Engineer: The target is bL17, a large ribosomal subunit protein from Aster yellows witches'-broom phytoplasma. The site lies mostly on its strands, with adjoining loop and helix residues.

The target sequence: MPFSKLGRNKSQRRALLRTLMTDLIVQEKIMTTESKAKELQKLADKMVTLSKKNTLHTRRQAKRHLFDEKINDDTTVLQKLFKNISSKYLDRQGGYTRVIKTVPRRGDSAPMAIIAFV

The starting nanobody: QVQLVETGGGLVQPGGSLRLSCTASGFTVSDYFMHWVRQAPGKGLEWLSGIMGNGGFIFYADSVKGRFTISRDNAKNTLYLQMNSLQPDDTAVYFCAKNEDRDIDIGPDYWGQGTQVTVSS

A model of the two together, with the target as the first chain:
């Protein structure tokens, strides 16, 4: 049944993307549906671009798209993005992640993919 | 001619271990994204693990993380899956599969015939 973008769950979708973005920063590779991986890829490009500027303003912008939890005693998700991940891509403009299609998920046959930092 | 041949399956008791091998011919394993996938009786495919051809990425499904290890031996052109702490739910036919390096939107495009793994007391 091709359906529908009814518009409902916009806040749930935003929260899902924040969760996925957080997980991608923490784990640097995650598996999700292909459509979510491609959507997350766009957000990840924005996030890395923001982190390369490293100002108070860009930190505030980035924080809107993730949950800034502690990864360990010394590092939060935002700190990992701005200090660790950004340093890997200073010479690159765009294309910071790769989406790799896998196999359909059991049950609903959803197309699945891995998204990972390159 | 591309061929993938899985071996190493068999019967094992719960808690046991097996190492599966996937020997490739017609292409070089290290040039491609390689996958392990399984199919339990009456169920759909379940992706387990993958390795990027030049050694860049290794990734595991949550269901096997910590128990299974993917690796390869480039000299033998062979992909491995070391499976530890096996449980009855791991009973399945196990396949290796090859992904086209240049077009990842296609997904796995060539599959072996599979090897049966049975975990029962």

Analyst: Every structure and effect on binding here is computed, not measured. Numbering is sequential along each chain, not by an antibody scheme. Each variant is compared with its parent, the best design so far.

Engineer: What happens with Phe33→Met, Ile106→Val and Pro108→Leu in the nanobody?

Analyst: Phe33 in CDR1 rests against target Ile100. In CDR3, Ile106 grazes target Lys101 and Pro108 sits on target Thr102. Predicted affinity is far lower, with no reliable placement of the binder. Disturbed packing is plausible, but no single mutation can be blamed.

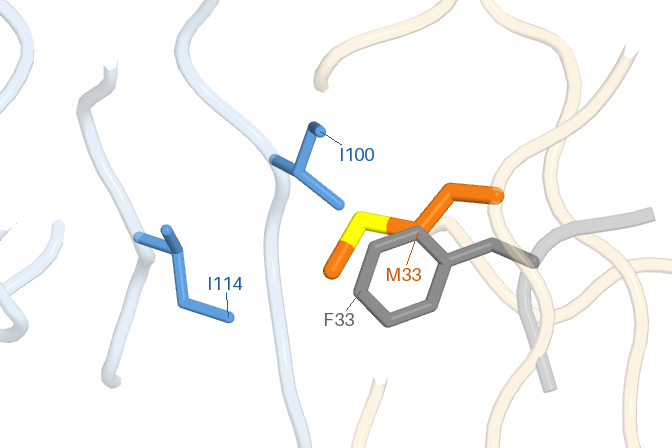
Phe33→Met beside target Ile100 and Ile114, with the old side chain gray, the new one orange and target residues blue. These views use one predicted model apiece and draw its polar contacts as dashes; the discussion ignores those that don't recur across predictions.

Engineer: And Ile58→Thr, Ile104→Gly and Asp105→Asn?

Analyst: Ile58 in CDR2 brushes target Lys29. In CDR3, Ile104 lies against target Arg98, Val99 and Ile100, while Asp105 sits near the similarly charged target Glu34. This is a predicted gain, and the variant becomes the parent. Thr58 makes a backbone hydrogen bond to Lys29, Gly104 bonds backbone to backbone with target Lys101, and binder Met52 meets target Val118. Glycine may let the loop approach, and asparagine may relieve repulsion, but their contributions are not separated.

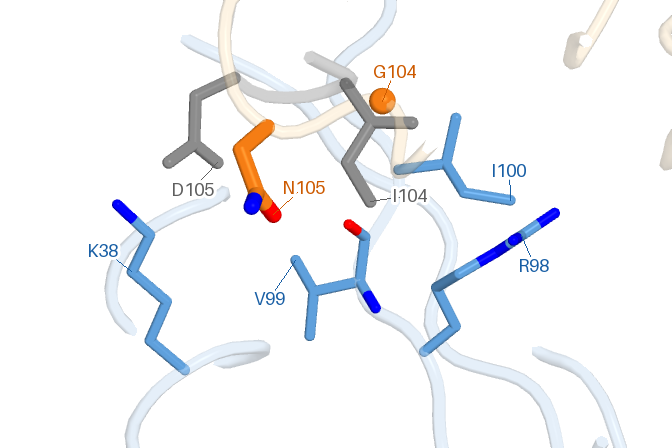
Ile104→Gly and Asp105→Asn with target Lys38, Arg98, Val99 and Ile100.

Engineer: What about His35→Tyr, Phe59→Arg and Asn105→Gly?

Analyst: His35 in CDR1 contacts target Thr102, and Phe59 in CDR2 covers target Lys29, Ile114 and Ala116. Asn105 skims target Glu34, Val99 and Lys101. The predicted loss is large, and no dependable complex emerges. One possible cause is arginine's charge on a largely nonpolar patch beside a lysine.

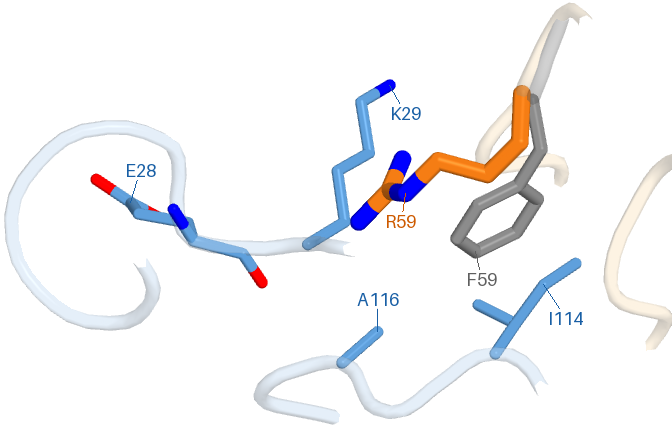
Phe59→Arg, overlaid on the parent's pose, with target Glu28, Lys29, Ile114 and Ala116.

Engineer: How does Pro108→His fare?

Analyst: Pro108 leans on target Thr102. Predicted affinity falls sharply, and the binder's position becomes uncertain. Proline's compact, rigid ring probably shapes CDR3 and fits here in a way histidine cannot.

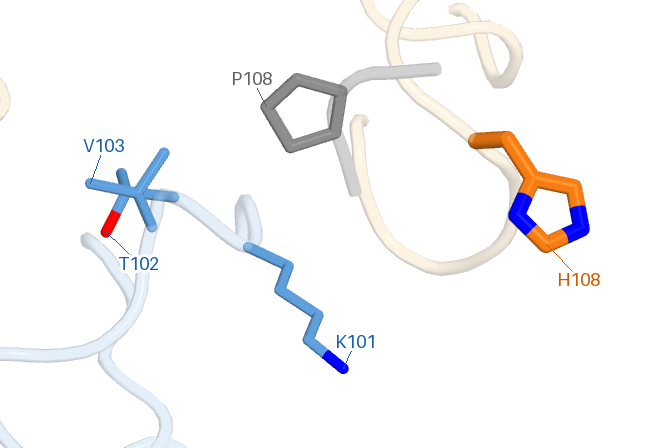
Pro108→His, overlaid on the parent's pose, with target Lys101, Thr102 and Val103.

Engineer: And Phe57→Met?

Analyst: In the parent, this CDR2 phenylalanine has no consistent contact with the target. Predicted affinity is higher, so methionine is carried forward. It settles against target Lys29, perhaps because a flexible chain follows lysine's hydrocarbon stem more easily than a rigid ring does.

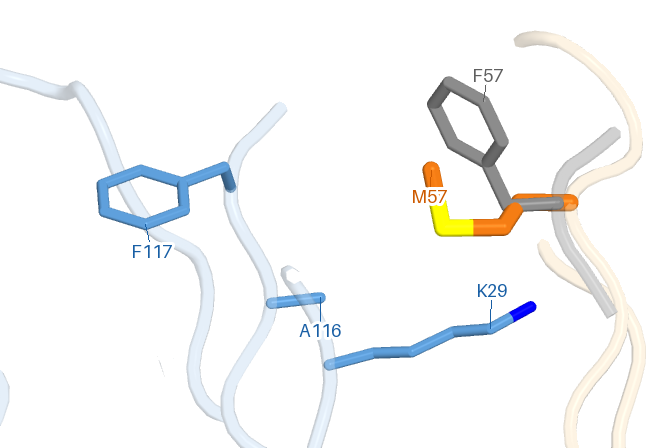
Phe57→Met with target Lys29, Ala116 and Phe117.

Engineer: What does Thr58→Glu do?

Analyst: Thr58 has the backbone hydrogen bond to target Lys29. Predicted affinity is about the same, and the parent stays. Glutamate keeps that bond, as seems reasonable for an interaction made through the backbone.

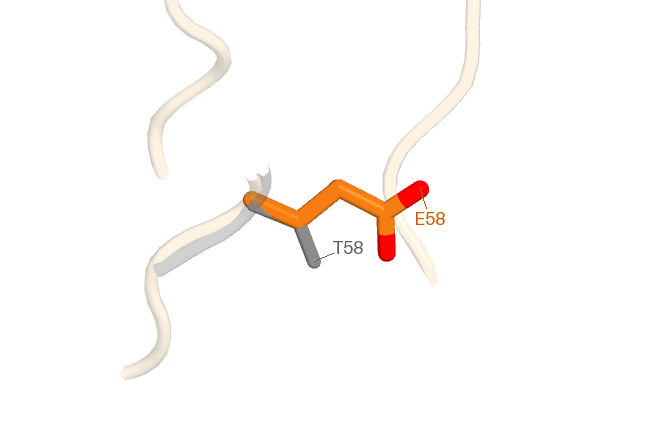
Thr58→Glu, with no target residue close enough to draw.

Engineer: And Asn105→Leu?

Analyst: Asn105 lightly touches target Val99 and Lys101. There is little predicted change, so asparagine remains. Leucine makes the same glancing contacts, while binder Phe33 loses a contact with target Ile114. The position may be too loosely engaged to reward a hydrophobic side chain.

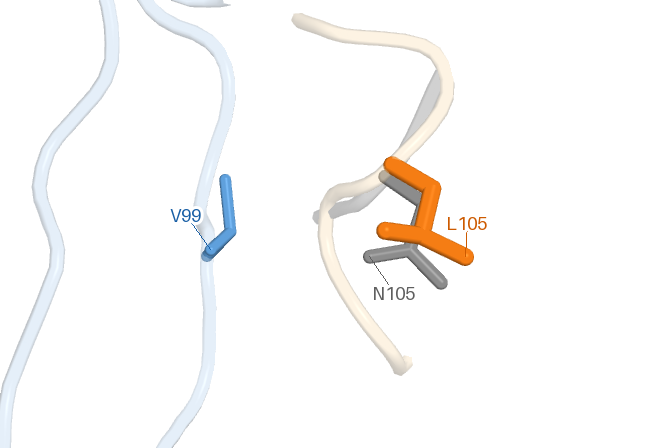
Asn105→Leu beside target Val99.

Engineer: What comes of His35→Gln?

Analyst: His35 sits against target Thr102. The result is a large predicted loss. Glutamine only grazes target Lys101 and Thr102, and the interface rearranges. Binder Phe33, Met52 and Pro108 lose target Ile114, Val118 and Thr102, respectively. Binder Met52 and Phe59 gain target Ile100, and binder Asp103 packs against target Arg98. The histidine ring may keep its neighbours seated, and new contacts evidently need not compensate.

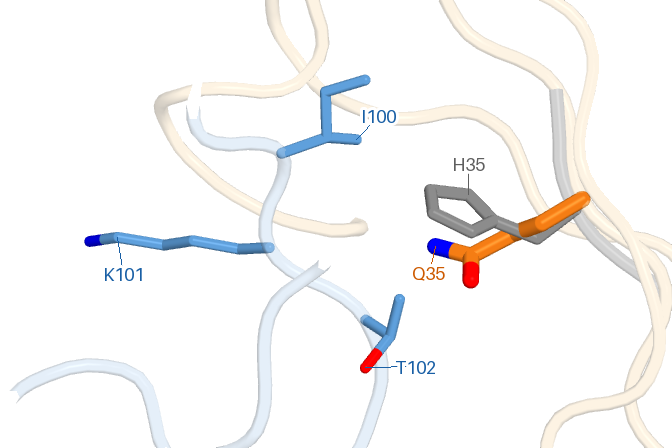
His35→Gln with target Ile100, Lys101 and Thr102.

Engineer: How about Asp103→Gln?

Analyst: Asp103 in CDR3 has a backbone hydrogen bond to target Arg98. Predicted affinity holds roughly level, and the parent is kept. Glutamine merely brushes target Arg98, Val99 and Ile100, suggesting that neither the bond nor the negative charge is essential.

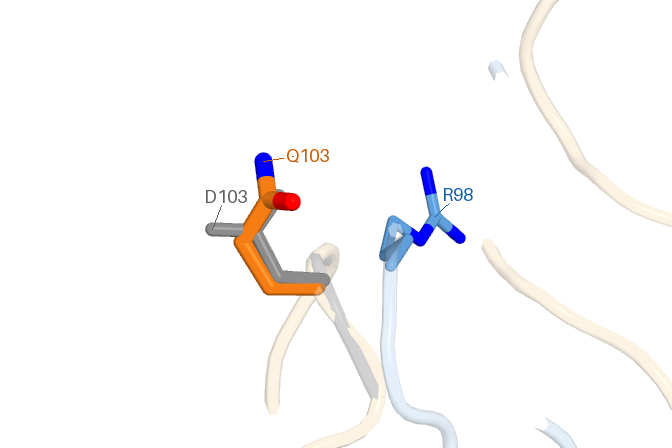
Asp103→Gln beside target Arg98.

Engineer: And Phe59→Tyr, Asn105→Ile and Gly107→Arg?

Analyst: Phe59 lies over target Lys29, Ile114 and Ala116. Asn105 skims target Val99 and Lys101, and Gly107 in CDR3 also grazes that lysine. Predicted affinity is much lower, with no trustworthy binding arrangement. A buried tyrosine hydroxyl or a bulky positive arginine near Lys101 could be responsible, though the combination leaves the cause open.

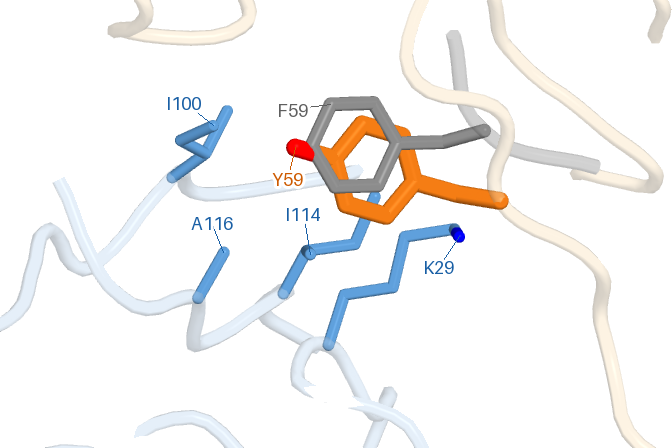
Phe59→Tyr with target Lys29, Ile100, Ile114 and Ala116.

Engineer: What about Ile106→Lys?

Analyst: Ile106 has no persistent target contact in the parent. The mutation brings a predicted gain, making this the new parent. Lysine only brushes target Lys101, but binder Leu45, Met52 and Asn105 now pack against target Val103, Ile100 and Val99, respectively. Binder Phe33 loses target Ile114, binder His35 loses target Thr102, and the backbone bond from binder Gly104 disappears. The benefit may come from resettling the interface, since lysine's own contact does not explain it.

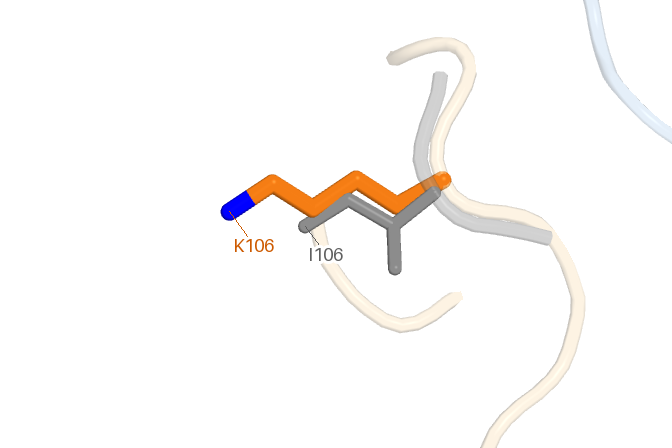
Ile106→Lys, with no target residue near enough to show.

Engineer: How do Phe33→Gln, Met52→Gln and Met57→Ile fare together?

Analyst: Phe33 and the CDR2 residue Met52 share target Ile100, and Met52 also meets target Arg98 and Val118. Met57 now just skims target Lys29, Ala116 and Phe117. A large predicted loss follows, without a credible docked structure. Making two hydrophobic contacts polar is a likely cause, although none of the mutations is isolated.

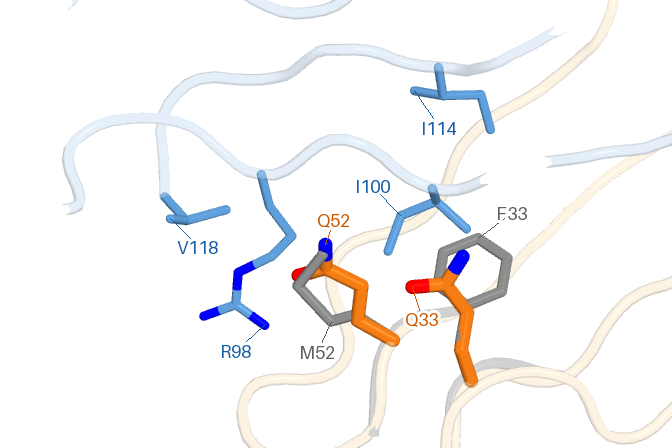
Met52→Gln and Phe33→Gln, overlaid on the parent's pose, with target Arg98, Ile100, Ile114 and Val118.

Engineer: And His35→Glu?

Analyst: In this parent, His35 only grazes target Ile100 and Lys101. Predicted affinity drops steeply, leaving the binding mode unresolved. Such light contacts do not explain the drop. Perhaps a negative charge is poorly tolerated in a sheltered position.

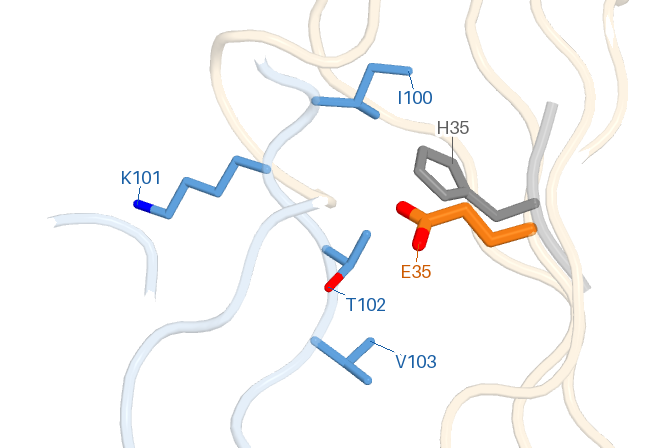
His35→Glu with target Ile100, Lys101, Thr102 and Val103.

Engineer: What does Phe33→Trp do?

Analyst: Phe33 rests on target Ile100. With tryptophan, predicted affinity is far lower. The larger ring keeps that contact, binder Asp103 gains a salt bridge to target Arg98, and binder Gly104 regains its backbone bond. However, binder Met52 loses Ile100 and binder Asn105 loses its packing against target Val99. The extra bulk probably displaces neighbouring contacts.

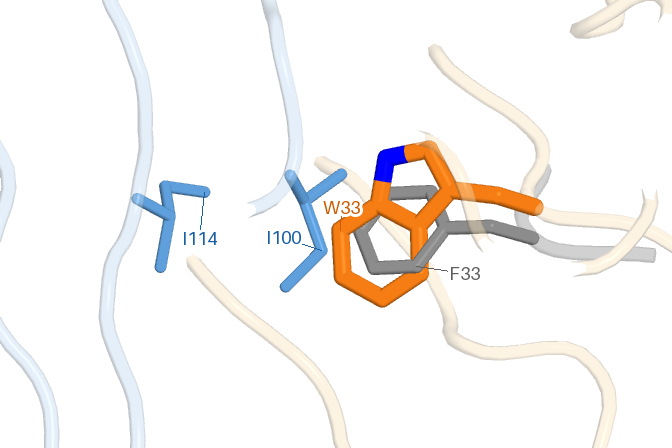
Phe33→Trp with target Ile100 and Ile114.

Engineer: And Met52→Arg?

Analyst: Met52 spans target Arg98, Ile100 and Val118. This gives a large predicted loss. Arginine barely reaches target Ala116, Phe117 and Val118, while binder Leu45 and Asn105 lose their packing. A positive charge likely suits neither the hydrophobic patch nor the adjacent Arg98.

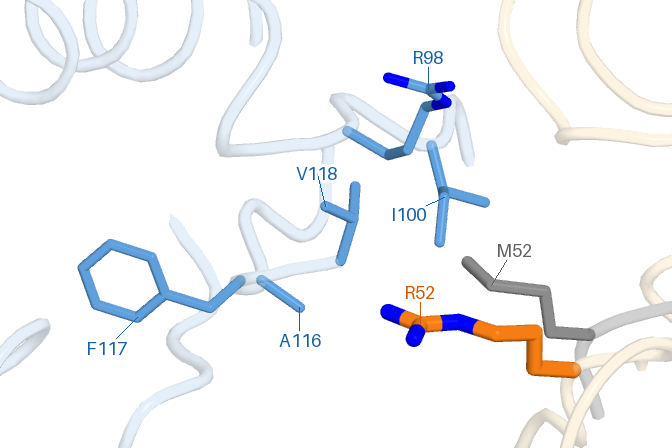
Met52→Arg with target Arg98, Ile100, Ala116, Phe117 and Val118.

Engineer: What happens with Phe59→Leu?

Analyst: The ring covers target Lys29, Ile114 and Ala116. Predicted affinity is much lower. Leucine retains the first two but misses Ala116. Binder His35 regains target Thr102 and binder Gly104 its backbone bond, while binder Met52 and Asn105 lose packing against target Val118 and Val99. Hydrophobicity alone seems insufficient without the ring's breadth.

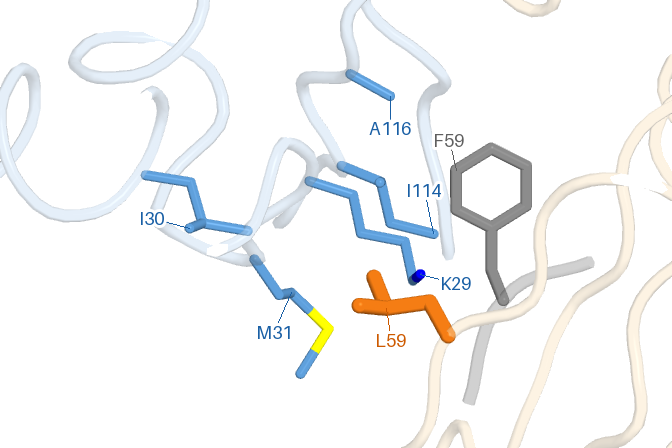
Phe59→Leu with target Lys29, Ile30, Met31, Ile114 and Ala116.

Engineer: And His35→Tyr, Met57→Asp and Asn105→Leu?

Analyst: His35 grazes target Ile100 and Lys101, Met57 skims target Lys29, Ala116 and Phe117, and Asn105 rests on target Val99. The predicted loss is large. All the replacements touch only lightly, with Asp57 now by target Arg98. Binder Val37 loses target Val103, and binder Met52 loses target Ile100 and Val118, although binder Phe59 gains Ile100 and binder Gly104 recovers its bond. Leucine's earlier neutrality points tentatively to tyrosine or aspartate.

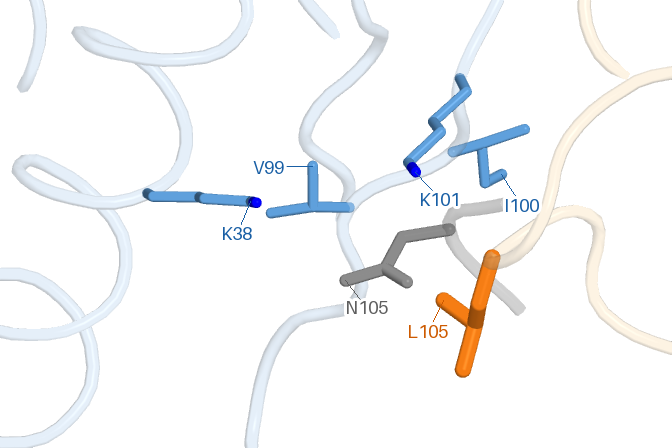
Asn105→Leu with target Lys38, Val99, Ile100 and Lys101.

Engineer: Which design is best overall?

Analyst: The one carrying Phe57→Met, Ile58→Thr, Ile104→Gly, Asp105→Asn and Ile106→Lys. Its predicted affinity is far higher than the starting nanobody's, and its interface is modelled with confidence.

Its sequence: QVQLVETGGGLVQPGGSLRLSCTASGFTVSDYFMHWVRQAPGKGLEWLSGIMGNGGMTFYADSVKGRFTISRDNAKNTLYLQMNSLQPDDTAVYFCAKNEDRDGNKGPDYWGQGTQVTVSS

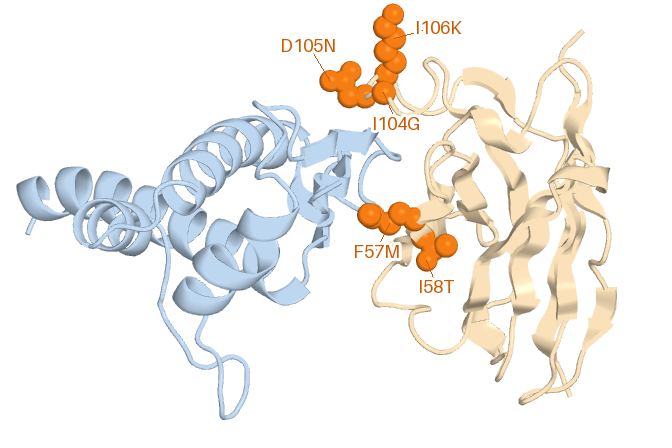
The final complex, with the target pale blue, the binder pale orange and side chains that differ from the start as orange spheres.

Engineer: So what does this target want from a binder?

Analyst: The predictions favor closely fitted hydrophobic side chains over its strands: Phe33 on target Ile100, Met52 across target Arg98, Ile100 and Val118, and Phe59 over target Lys29, Ile114 and Ala116. The unvaried framework adds Trp47 against target Met31, Thr102 and Ile114, and a salt bridge from Glu46 to target Arg106. Its Val37, Leu45 and Trp111 gather around target Val103.

They also favor keeping binder His35 and Pro108, with flexible methionine at 57, lysine at 106, and Thr58, Gly104 and Asn105 as a group. Positions 58, 103 and 105 each tolerate an alternative. The changes to avoid are extra bulk at 33, positive charge at 52, a smaller aliphatic chain at 59, and replacing His35, even where its contacts look slight.